Q: The target is a tetratricopeptide repeat-containing protein from Pseudomonadota: MKATTEILQLLSEVGYMACFKGDSVRSQAIMEGVDAIAREQSSIKMGVAVAKMYAGDMDGAISIFRDQVLAKEPDHMSAKCFLGIALNLSGEADEARTLFEEVSLRGNSDEKGIADFYLSK

The starting binder is a 117-residue nanobody: QVQLVESGGGLVQSGDSLRLSCTASGRTISTYDLGWYRQAPGKRRELVADISEDGSIEYADSVKGRFTISRDNTKDTVYLQMNSLKPEDTAVYYCNAFGRIMFLAYWGKGTQVTVSS

Predicted starting complex, target first:
């Protein structure tokens, strides 16, 4: 029962790669499968939410970022960054901007780059 | 993953022209919105010019009529022609690519443009 941590990590990496190559269907299936086994891990919840976002389910993604990831890790900068993107696409521009301002200040270099782009528009 | 490399920056005098180039490597950029941004010391990075994947162009008010953005998708390159340069154009100029499918942005490392009086 421990579908080993190594296998779950590998599947998560494949799921993220599928997202970044635009294959949201395979990404969603992989990440949901990993989530079903490795419950309560924030990194897995992030993958599920990101896959939902790229599949067009912004409300589902927002719910996971807010209620599952950020509820447990309030300073999770990647979650704030993607939540900002999802909110912006959903028309909640003011809330998105607040998140991007925080990410621009406290995120890593990749997160800051994304936040700075959205703030400069 | 897109890597962007800017070139063409330098020191020039007020009234001079300068042409910046930004070449992407790793992936074709034909589906990306491309842009030039600048950051002066102590200021936020701001949009200078943007050219969308469909060819639509937008300029900051401060550069309209003086700067021209263009793209060559066959060379994976975006250009910024800067005419009638002013000291207030002094900044690090950054190339940007935005992917509409993934909603992610990529930046170059920047090229310094300095305009002396």
């Amino acid at each position: 029962m421990k579908a080993t941590t190594e296998i779950l990590q590998l599947l998560s990496e494949v799921g993220y790669m599928a997202c970044f190559k635009g294959d949201s269907v395979r990404s969603q299936a992989i990440m949901e499968g990993v989530d079903a086994i490795a419950r309560e891990q924030s990194s897995i919840k992030m993958g599920v939410a990101v896959a939902k976002m790229y599949a067009g389910d912004m409300d589902g993604a927002i719910s996971i970022f807010r209620d599952q990831v950020l509820a447990k890790e309030p300073d999770h900068m990647s979650a704030k960054c993607f939540l900002g993107i999802a909110l912006n696409l959903s028309g909640e521009a003011d809330e998105a901007r607040t998140l991007f301002e925080e990410v621009s200040l406290r995120g890593n270099s990749d997160e800051k780059g994304i936040a700075d782009f959205y703030l400069s528009k | 993953q897109v890597q962007l490399v800017e070139s063409g920056g330098g020191l020039v005098q007020s009234g001079d022209s300068l042409r910046l180039s930004c070449t992407a490597s790793g992936r074709t950029i034909s589906t990306y919105d491309l842009g030039w941004y600048r950051q002066a010391p102590g200021k936020r990075r701001e949009l200078v010019a943007d050219i969308s994947e469909d060819g639509s162009i937008e300029y900051a008010d401060s550069v309209k009529g003086r700067f021209t953005i263009s793209r060559d998708n066959t060379k994976d390159t975006v250009y910024l022609q800067m005419n009638s340069l002013k000291p207030e154009d002094t900044a690090v100029y950054y190339c940007n690519a935005f992917g509409r499918i993934m909603f992610l942005a990529y930046w170059g490392k920047g090229t310094q443009v300095t305009v002396s009086s």

What is the site like?

A: It is a helical, largely hydrophobic surface comprising target M53, Y54, M58, F82, I85, L89, R97, G113, I114, F117, Y118, L119 and S120. Numbering runs sequentially along each chain, without an antibody scheme. All structures and outcomes here come from computation, not measurement. Each round modifies the best binder so far, the working design.

Q: Round 1 is F to Y at position 98, in the binder's CDR3 loop. Is that a help, a hindrance, or neither?

A: Neither, by the prediction, so F98 stays. Tyrosine adds a hydroxyl to the ring, but neither the starting design nor this variant can be placed reliably on the target, so there are no contacts to compare.

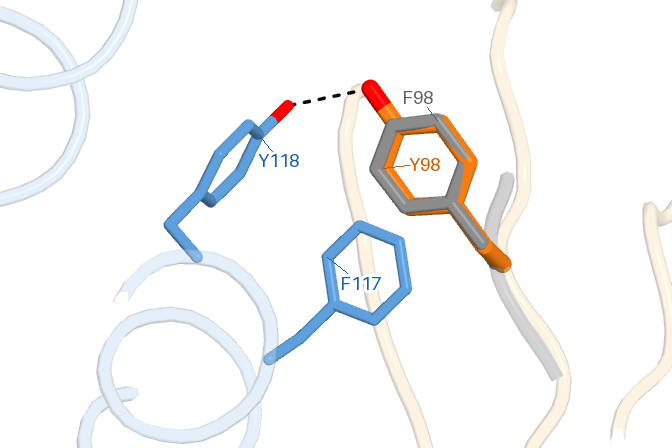
F to Y at position 98 near target F117 and Y118, with the old binder overlaid on the new pose, the old side chain gray, the new orange and target residues blue. Here and below, any dashes link polar atoms that lie close in one sampled model; some don't hold up in repeat predictions, and the text doesn't count them.

Q: Would D to N at position 50, in CDR2, with F to G at position 98 disrupt binding?

A: Yes, predicted binding suffers, and both are dropped. The pair removes a charge and an aromatic ring, but without a dependable pose or separate substitutions, neither can be blamed.

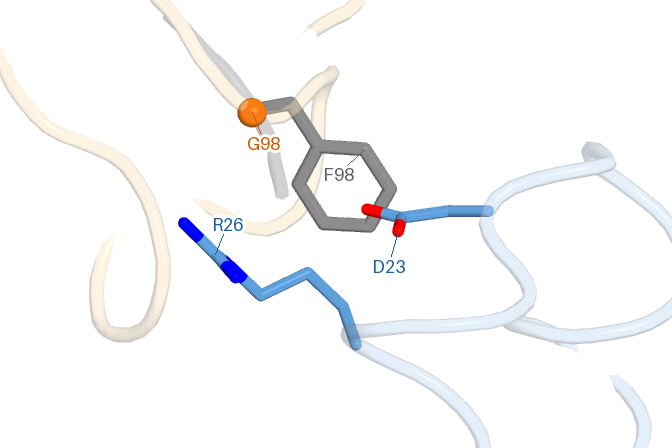
F to G at position 98 with target D23 and R26, the old binder overlaid on the new pose.

Q: Following I to V at position 101, in CDR3, how does the binder compare with the working design?

A: It is predicted to bind comparably, so I101 stays. Valine is a slightly smaller branched hydrophobe, and the binder's placement remains uncertain.

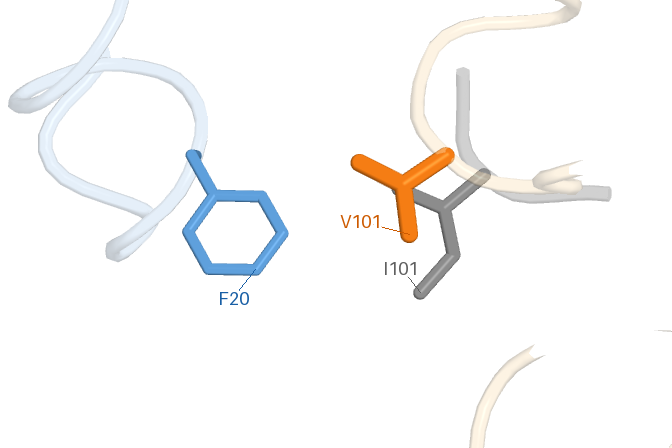
I to V at position 101 with target F20.

Q: What's the likely effect of N to Q at position 96, at the start of CDR3?

A: Likely a loss in binding, so N96 stays. Glutamine carries the same amide one carbon farther out, but there is no trustworthy pose to show why that matters.

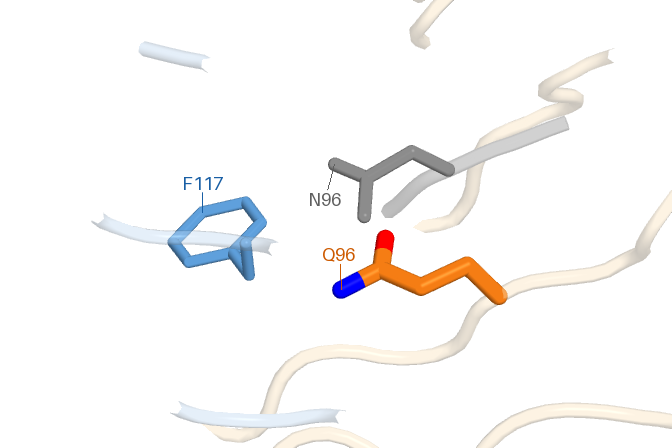
N to Q at position 96 with target F117.

Q: Would N to K at position 96, F to Y at position 98 and L to N at position 104 compromise the binder's hold?

A: Yes, the modelled hold weakens, and none is kept. Together they make CDR3 more polar and add a positive charge, though with the placement unresolved, the cause is unclear.

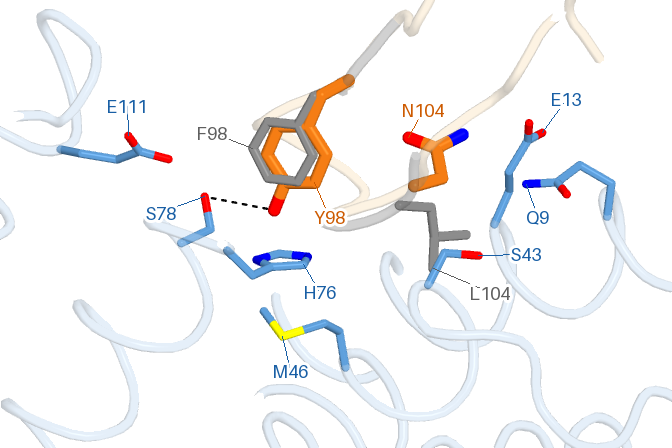
L to N at position 104 and F to Y at position 98, the old binder overlaid on the new pose, with target residues including E13, M46 and H76.

Q: What's your verdict on N to G at position 96?

A: A predicted hindrance, so it is dropped. Glycine removes the side chain and loosens the backbone. Again no reliable contacts explain the result, but both lengthening and removing this side chain fare worse.

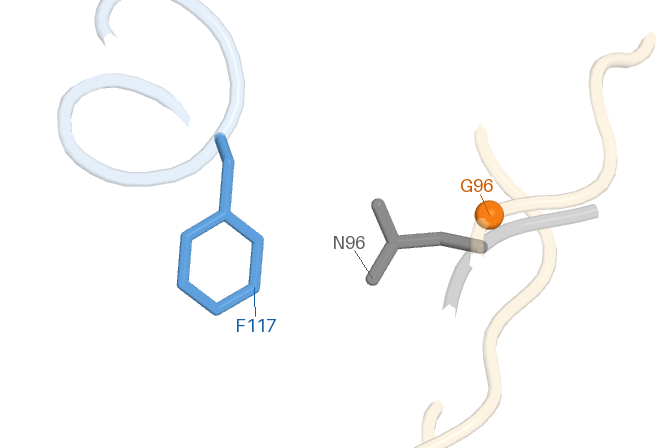
N to G at position 96 with target F117.

Q: Would M to N at position 102 with F to W at position 103, both in CDR3, disrupt binding?

A: No, predicted binding improves greatly, and this becomes the working design. A well-defined pose now appears. Binder W103 lies against target M53, Y54, M58, I85 and L89, and makes a backbone hydrogen bond to target Y118. Binder N102 touches target A29 and Y54 and hydrogen-bonds to E32. The broad indole plausibly fills that hydrophobic patch better than a phenyl ring, although this round cannot divide the credit.

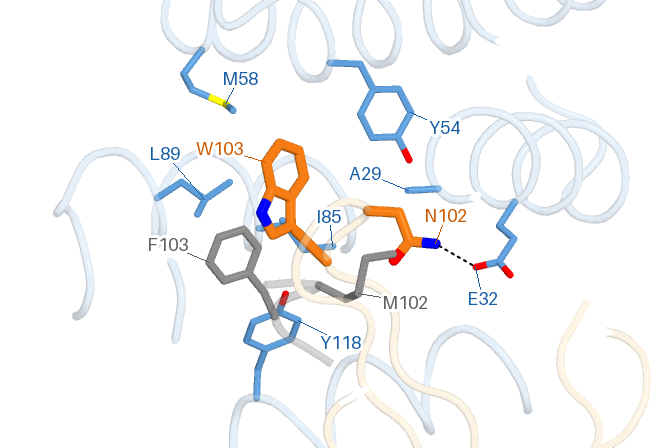
F to W at position 103 and M to N at position 102, with target A29, E32, Y54, M58, I85, L89 and Y118.

Q: Following E to R at position 53, I to A at position 101 and L to M at position 104, how does the binder compare?

A: It is predicted to bind better, and all three carry forward. Binder L104 touched target F82, whereas the longer, flexible M104 also reaches I114. Binder I101 rested on target V25, R26 and A29, whereas A101 only grazes Y54. Binder position 53, in CDR2, has no lasting contact either way. The pose also shifts, and binder N102 leaves target Y54. Methionine's reach may contribute, but no substitution is isolated.

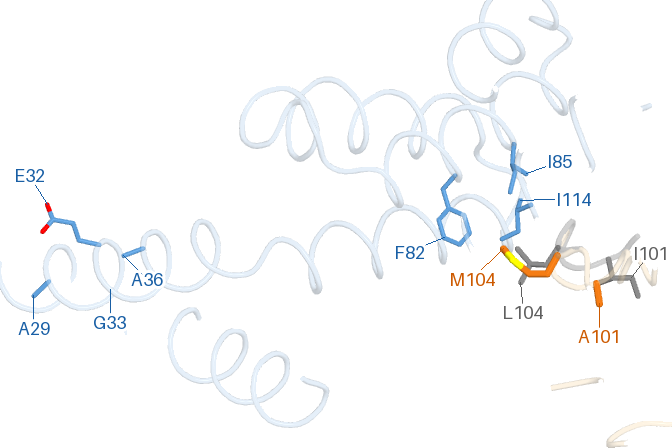
L to M at position 104 and I to A at position 101, with target residues including A29, F82 and I114.

Q: What's the likely effect of A to P at position 105, in CDR3?

A: Likely a gain in binding, and P105 joins the working design. Alanine touched only target F117, while proline meets both I114 and F117. Its ring adds nonpolar surface and may steady the loop. Binder N102 also regains target Y54, and binder framework residue R44 is no longer close to the similarly charged target R97.

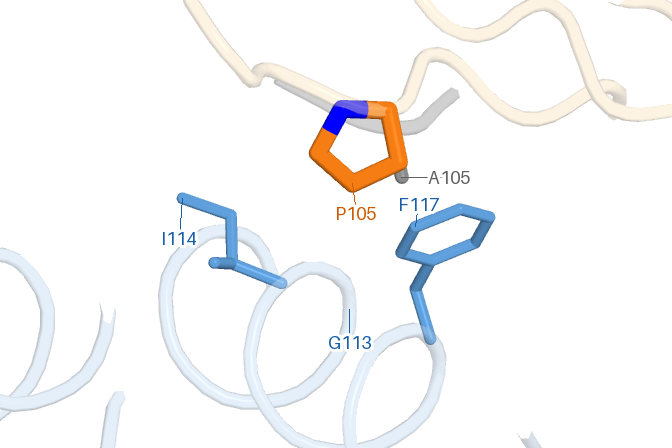
A to P at position 105 with target G113, I114 and F117.

Q: Would N to S at position 96 with W to L at position 103 compromise the hold?

A: Yes, it is expected to weaken, so neither is kept. Binder N96 rested on target F117, but serine finds no consistent partner. Binder L103 keeps target M53, Y54, I85 and the backbone bond to Y118, yet loses M58 and L89. Elsewhere, binder Y37, N102 and P105 lose target S120, Y54 and I114 respectively, while binder R45 gains packing and a backbone hydrogen bond with target D116. The smaller side chains seem to fill the site less well, though their shares are unknown.

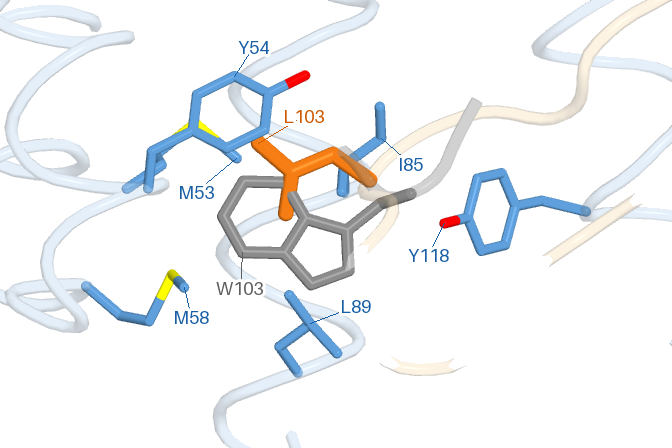
W to L at position 103 with target M53, Y54, M58, I85, L89 and Y118.

Q: Is F to L at position 98 a help, a hindrance, or neither?

A: A large hindrance in the prediction, so F98 stays. Phenylalanine sits against target F117 and Y118, while leucine reaches only F117. The pose shifts, separating binder N102 from target Y54 and binder W103 from target M58. This suggests that hydrophobicity alone is not enough beside those two aromatic rings.

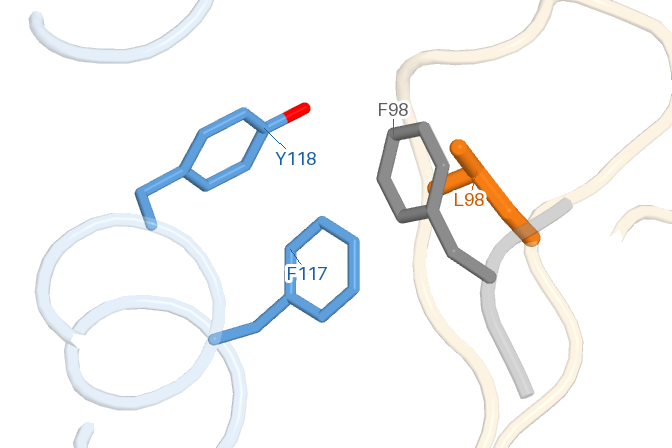
F to L at position 98 with target F117 and Y118.

Q: Would N to Y at position 96 disrupt binding?

A: Yes, computed binding falls sharply, and N96 stays. Tyrosine still touches target F117, but binder N102 loses target Y54 and binder P105 loses target I114. Binder Y37 gains a hydrogen bond to the target F117 backbone, and binder R44 meets target D116 while nearing the positive R97. The bulkier ring may unsettle the surrounding fit despite those new contacts.

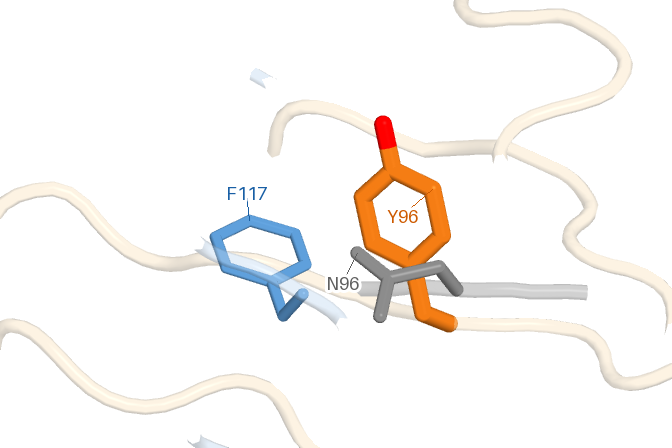
N to Y at position 96 with target F117.

Q: Following F to M at position 98, how does the binder compare?

A: It is predicted to bind far worse than the working design and is discarded. The variant has no reliable pose. Perhaps a flexible chain cannot replace the flat ring against target F117 and Y118.

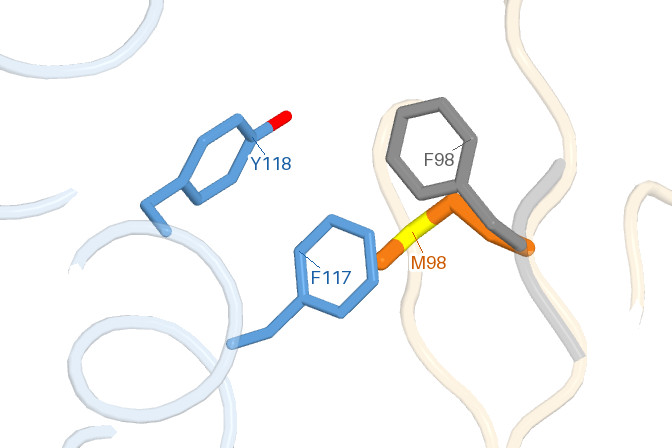
F to M at position 98, overlaid on the earlier design's pose, with target F117 and Y118.

Q: What's the likely effect of F to W at position 98 with W to Y at position 103?

A: Likely a large loss in binding, so both are dropped. The binder's placement becomes uncertain even though both residues remain aromatic. Ring size and shape may matter, but either substitution could be responsible.

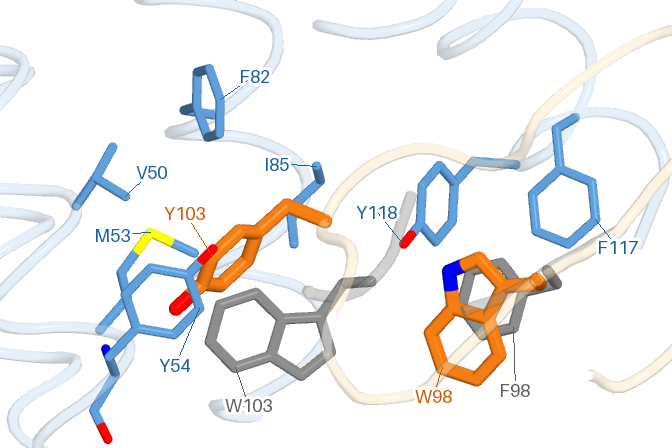
W to Y at position 103 and F to W at position 98, overlaid on the earlier pose, with target residues including Y54, I85, F117 and Y118.

Q: Would W to T at position 103 compromise the hold?

A: Yes, severely, according to the prediction, so W103 stays. No dependable pose remains. Small, polar threonine presumably cannot span the hydrophobic patch that tryptophan covers around target M53, Y54 and I85.

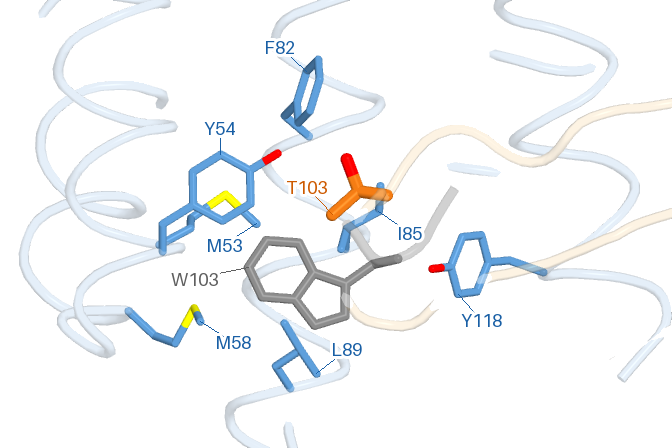
W to T at position 103, overlaid on the earlier pose, with target residues including M53, Y54, I85 and L89.

Q: What's your verdict on N to L at position 96, F to L at position 98 and P to V at position 105?

A: A major predicted hindrance, and none carries forward. All three original residues touch target F117, and the variant cannot be placed with confidence. Leucine at position 98 is already costly alone, so this says little about the other two.

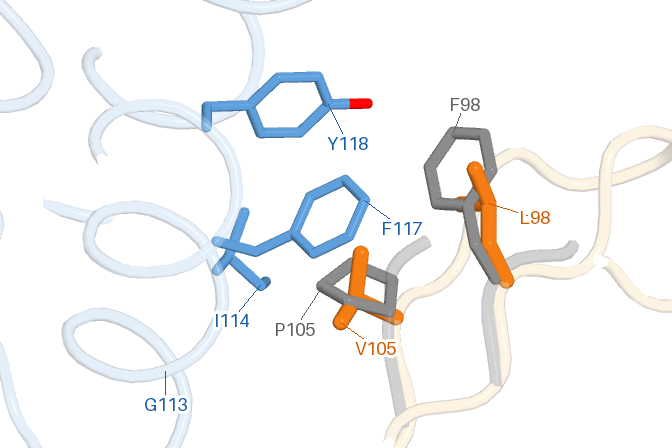
P to V at position 105 and F to L at position 98, overlaid on the earlier pose, with target G113, I114, F117 and Y118.

Q: Would W to K at position 103 disrupt binding?

A: Yes, modelled binding is badly disrupted, and W103 stays. There is no credible pose to inspect, but lysine lacks the broad ring and would bring a charge to a nonpolar patch, either of which could be costly.

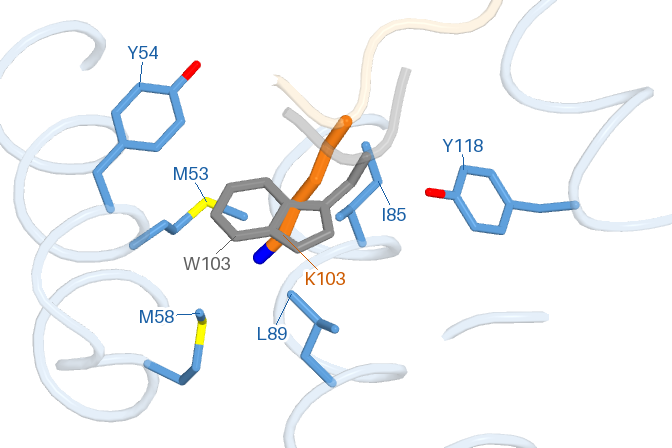
W to K at position 103, overlaid on the earlier pose, with target residues including M53, Y54, I85 and L89.

Q: Following N to M at position 102, which restores the starting residue, how does the binder compare?

A: It is predicted to bind far worse, so N102 stays. Both residues touch target Y54, so that contact does not explain the gap. Elsewhere, binder Y37 loses target S120, binder R44 and R45 meet target D116, and R44 nears target R97. Asparagine evidently matters in its own right here, perhaps through its smaller size or polar amide.

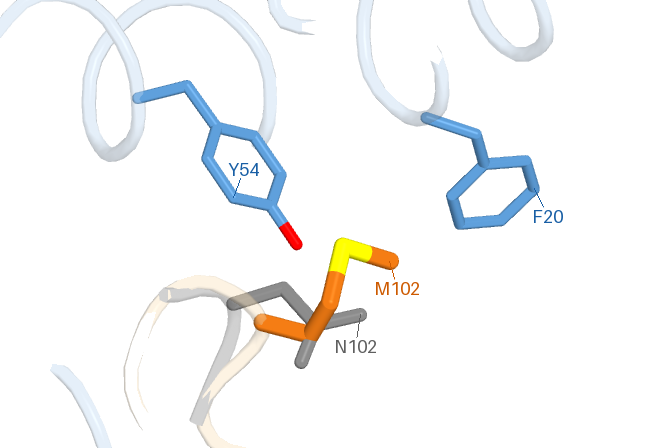
N to M at position 102 with target F20 and Y54, the old binder overlaid on the new pose.

Q: What's the likely effect of G to D at position 99, in CDR3?

A: Likely a gain in binding, and D99 is kept. Neither residue makes lasting contact with the target, so the effect may come through loop shape, aspartate being less flexible than glycine. Binder N102 gains a hydrogen bond to target Y54. However, binder W103 loses target M58 and binder R44 approaches target R97, so the contacts explain the gain only partly.

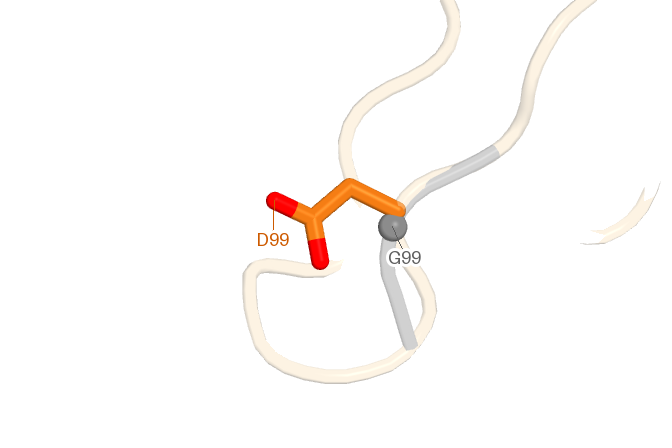
G to D at position 99, with no target residue close enough to be drawn.

Q: Which design comes out best overall?

A: The working design after round 19: QVQLVESGGGLVQSGDSLRLSCTASGRTISTYDLGWYRQAPGKRRELVADISRDGSIEYADSVKGRFTISRDNTKDTVYLQMNSLKPEDTAVYYCNAFDRANWMPYWGKGTQVTVSS

It carries R53, D99, A101, N102, W103, M104 and P105. It is predicted to bind far better than the start, with a confidently modelled interface.

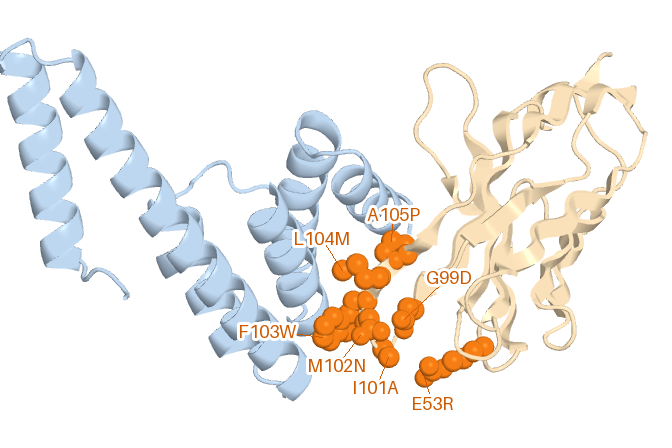
The whole final complex, with the target pale blue, the binder pale orange and side chains that differ from the start as orange spheres.

Q: What does this target want from a binder?

A: The predictions favor a CDR3 closely fitted to its hydrophobic helices. They favor tryptophan at binder position 103, covering target M53, Y54, I85 and L89 with a backbone bond to Y118, and phenylalanine at position 98, against target F117 and Y118. Compact, polar asparagine suits position 96, beside target F117, and position 102, hydrogen-bonded to target Y54.

Proline is favored at binder position 105, over target I114 and F117, as is aspartate at position 99, apparently indirectly. Binder M104 bridges target F82 and I114, though its benefit is never isolated. From the framework, Y37 rests on target F117 and S120, and W107 lies on target G113 and F117, hydrogen-bonding to the G113 backbone.

The predictions disfavor small or charged replacements for binder W103, leucine or methionine at position 98, methionine at position 102, and either added bulk or glycine at position 96. Binder R44 remains near target R97, a possible repulsion that no round tests directly.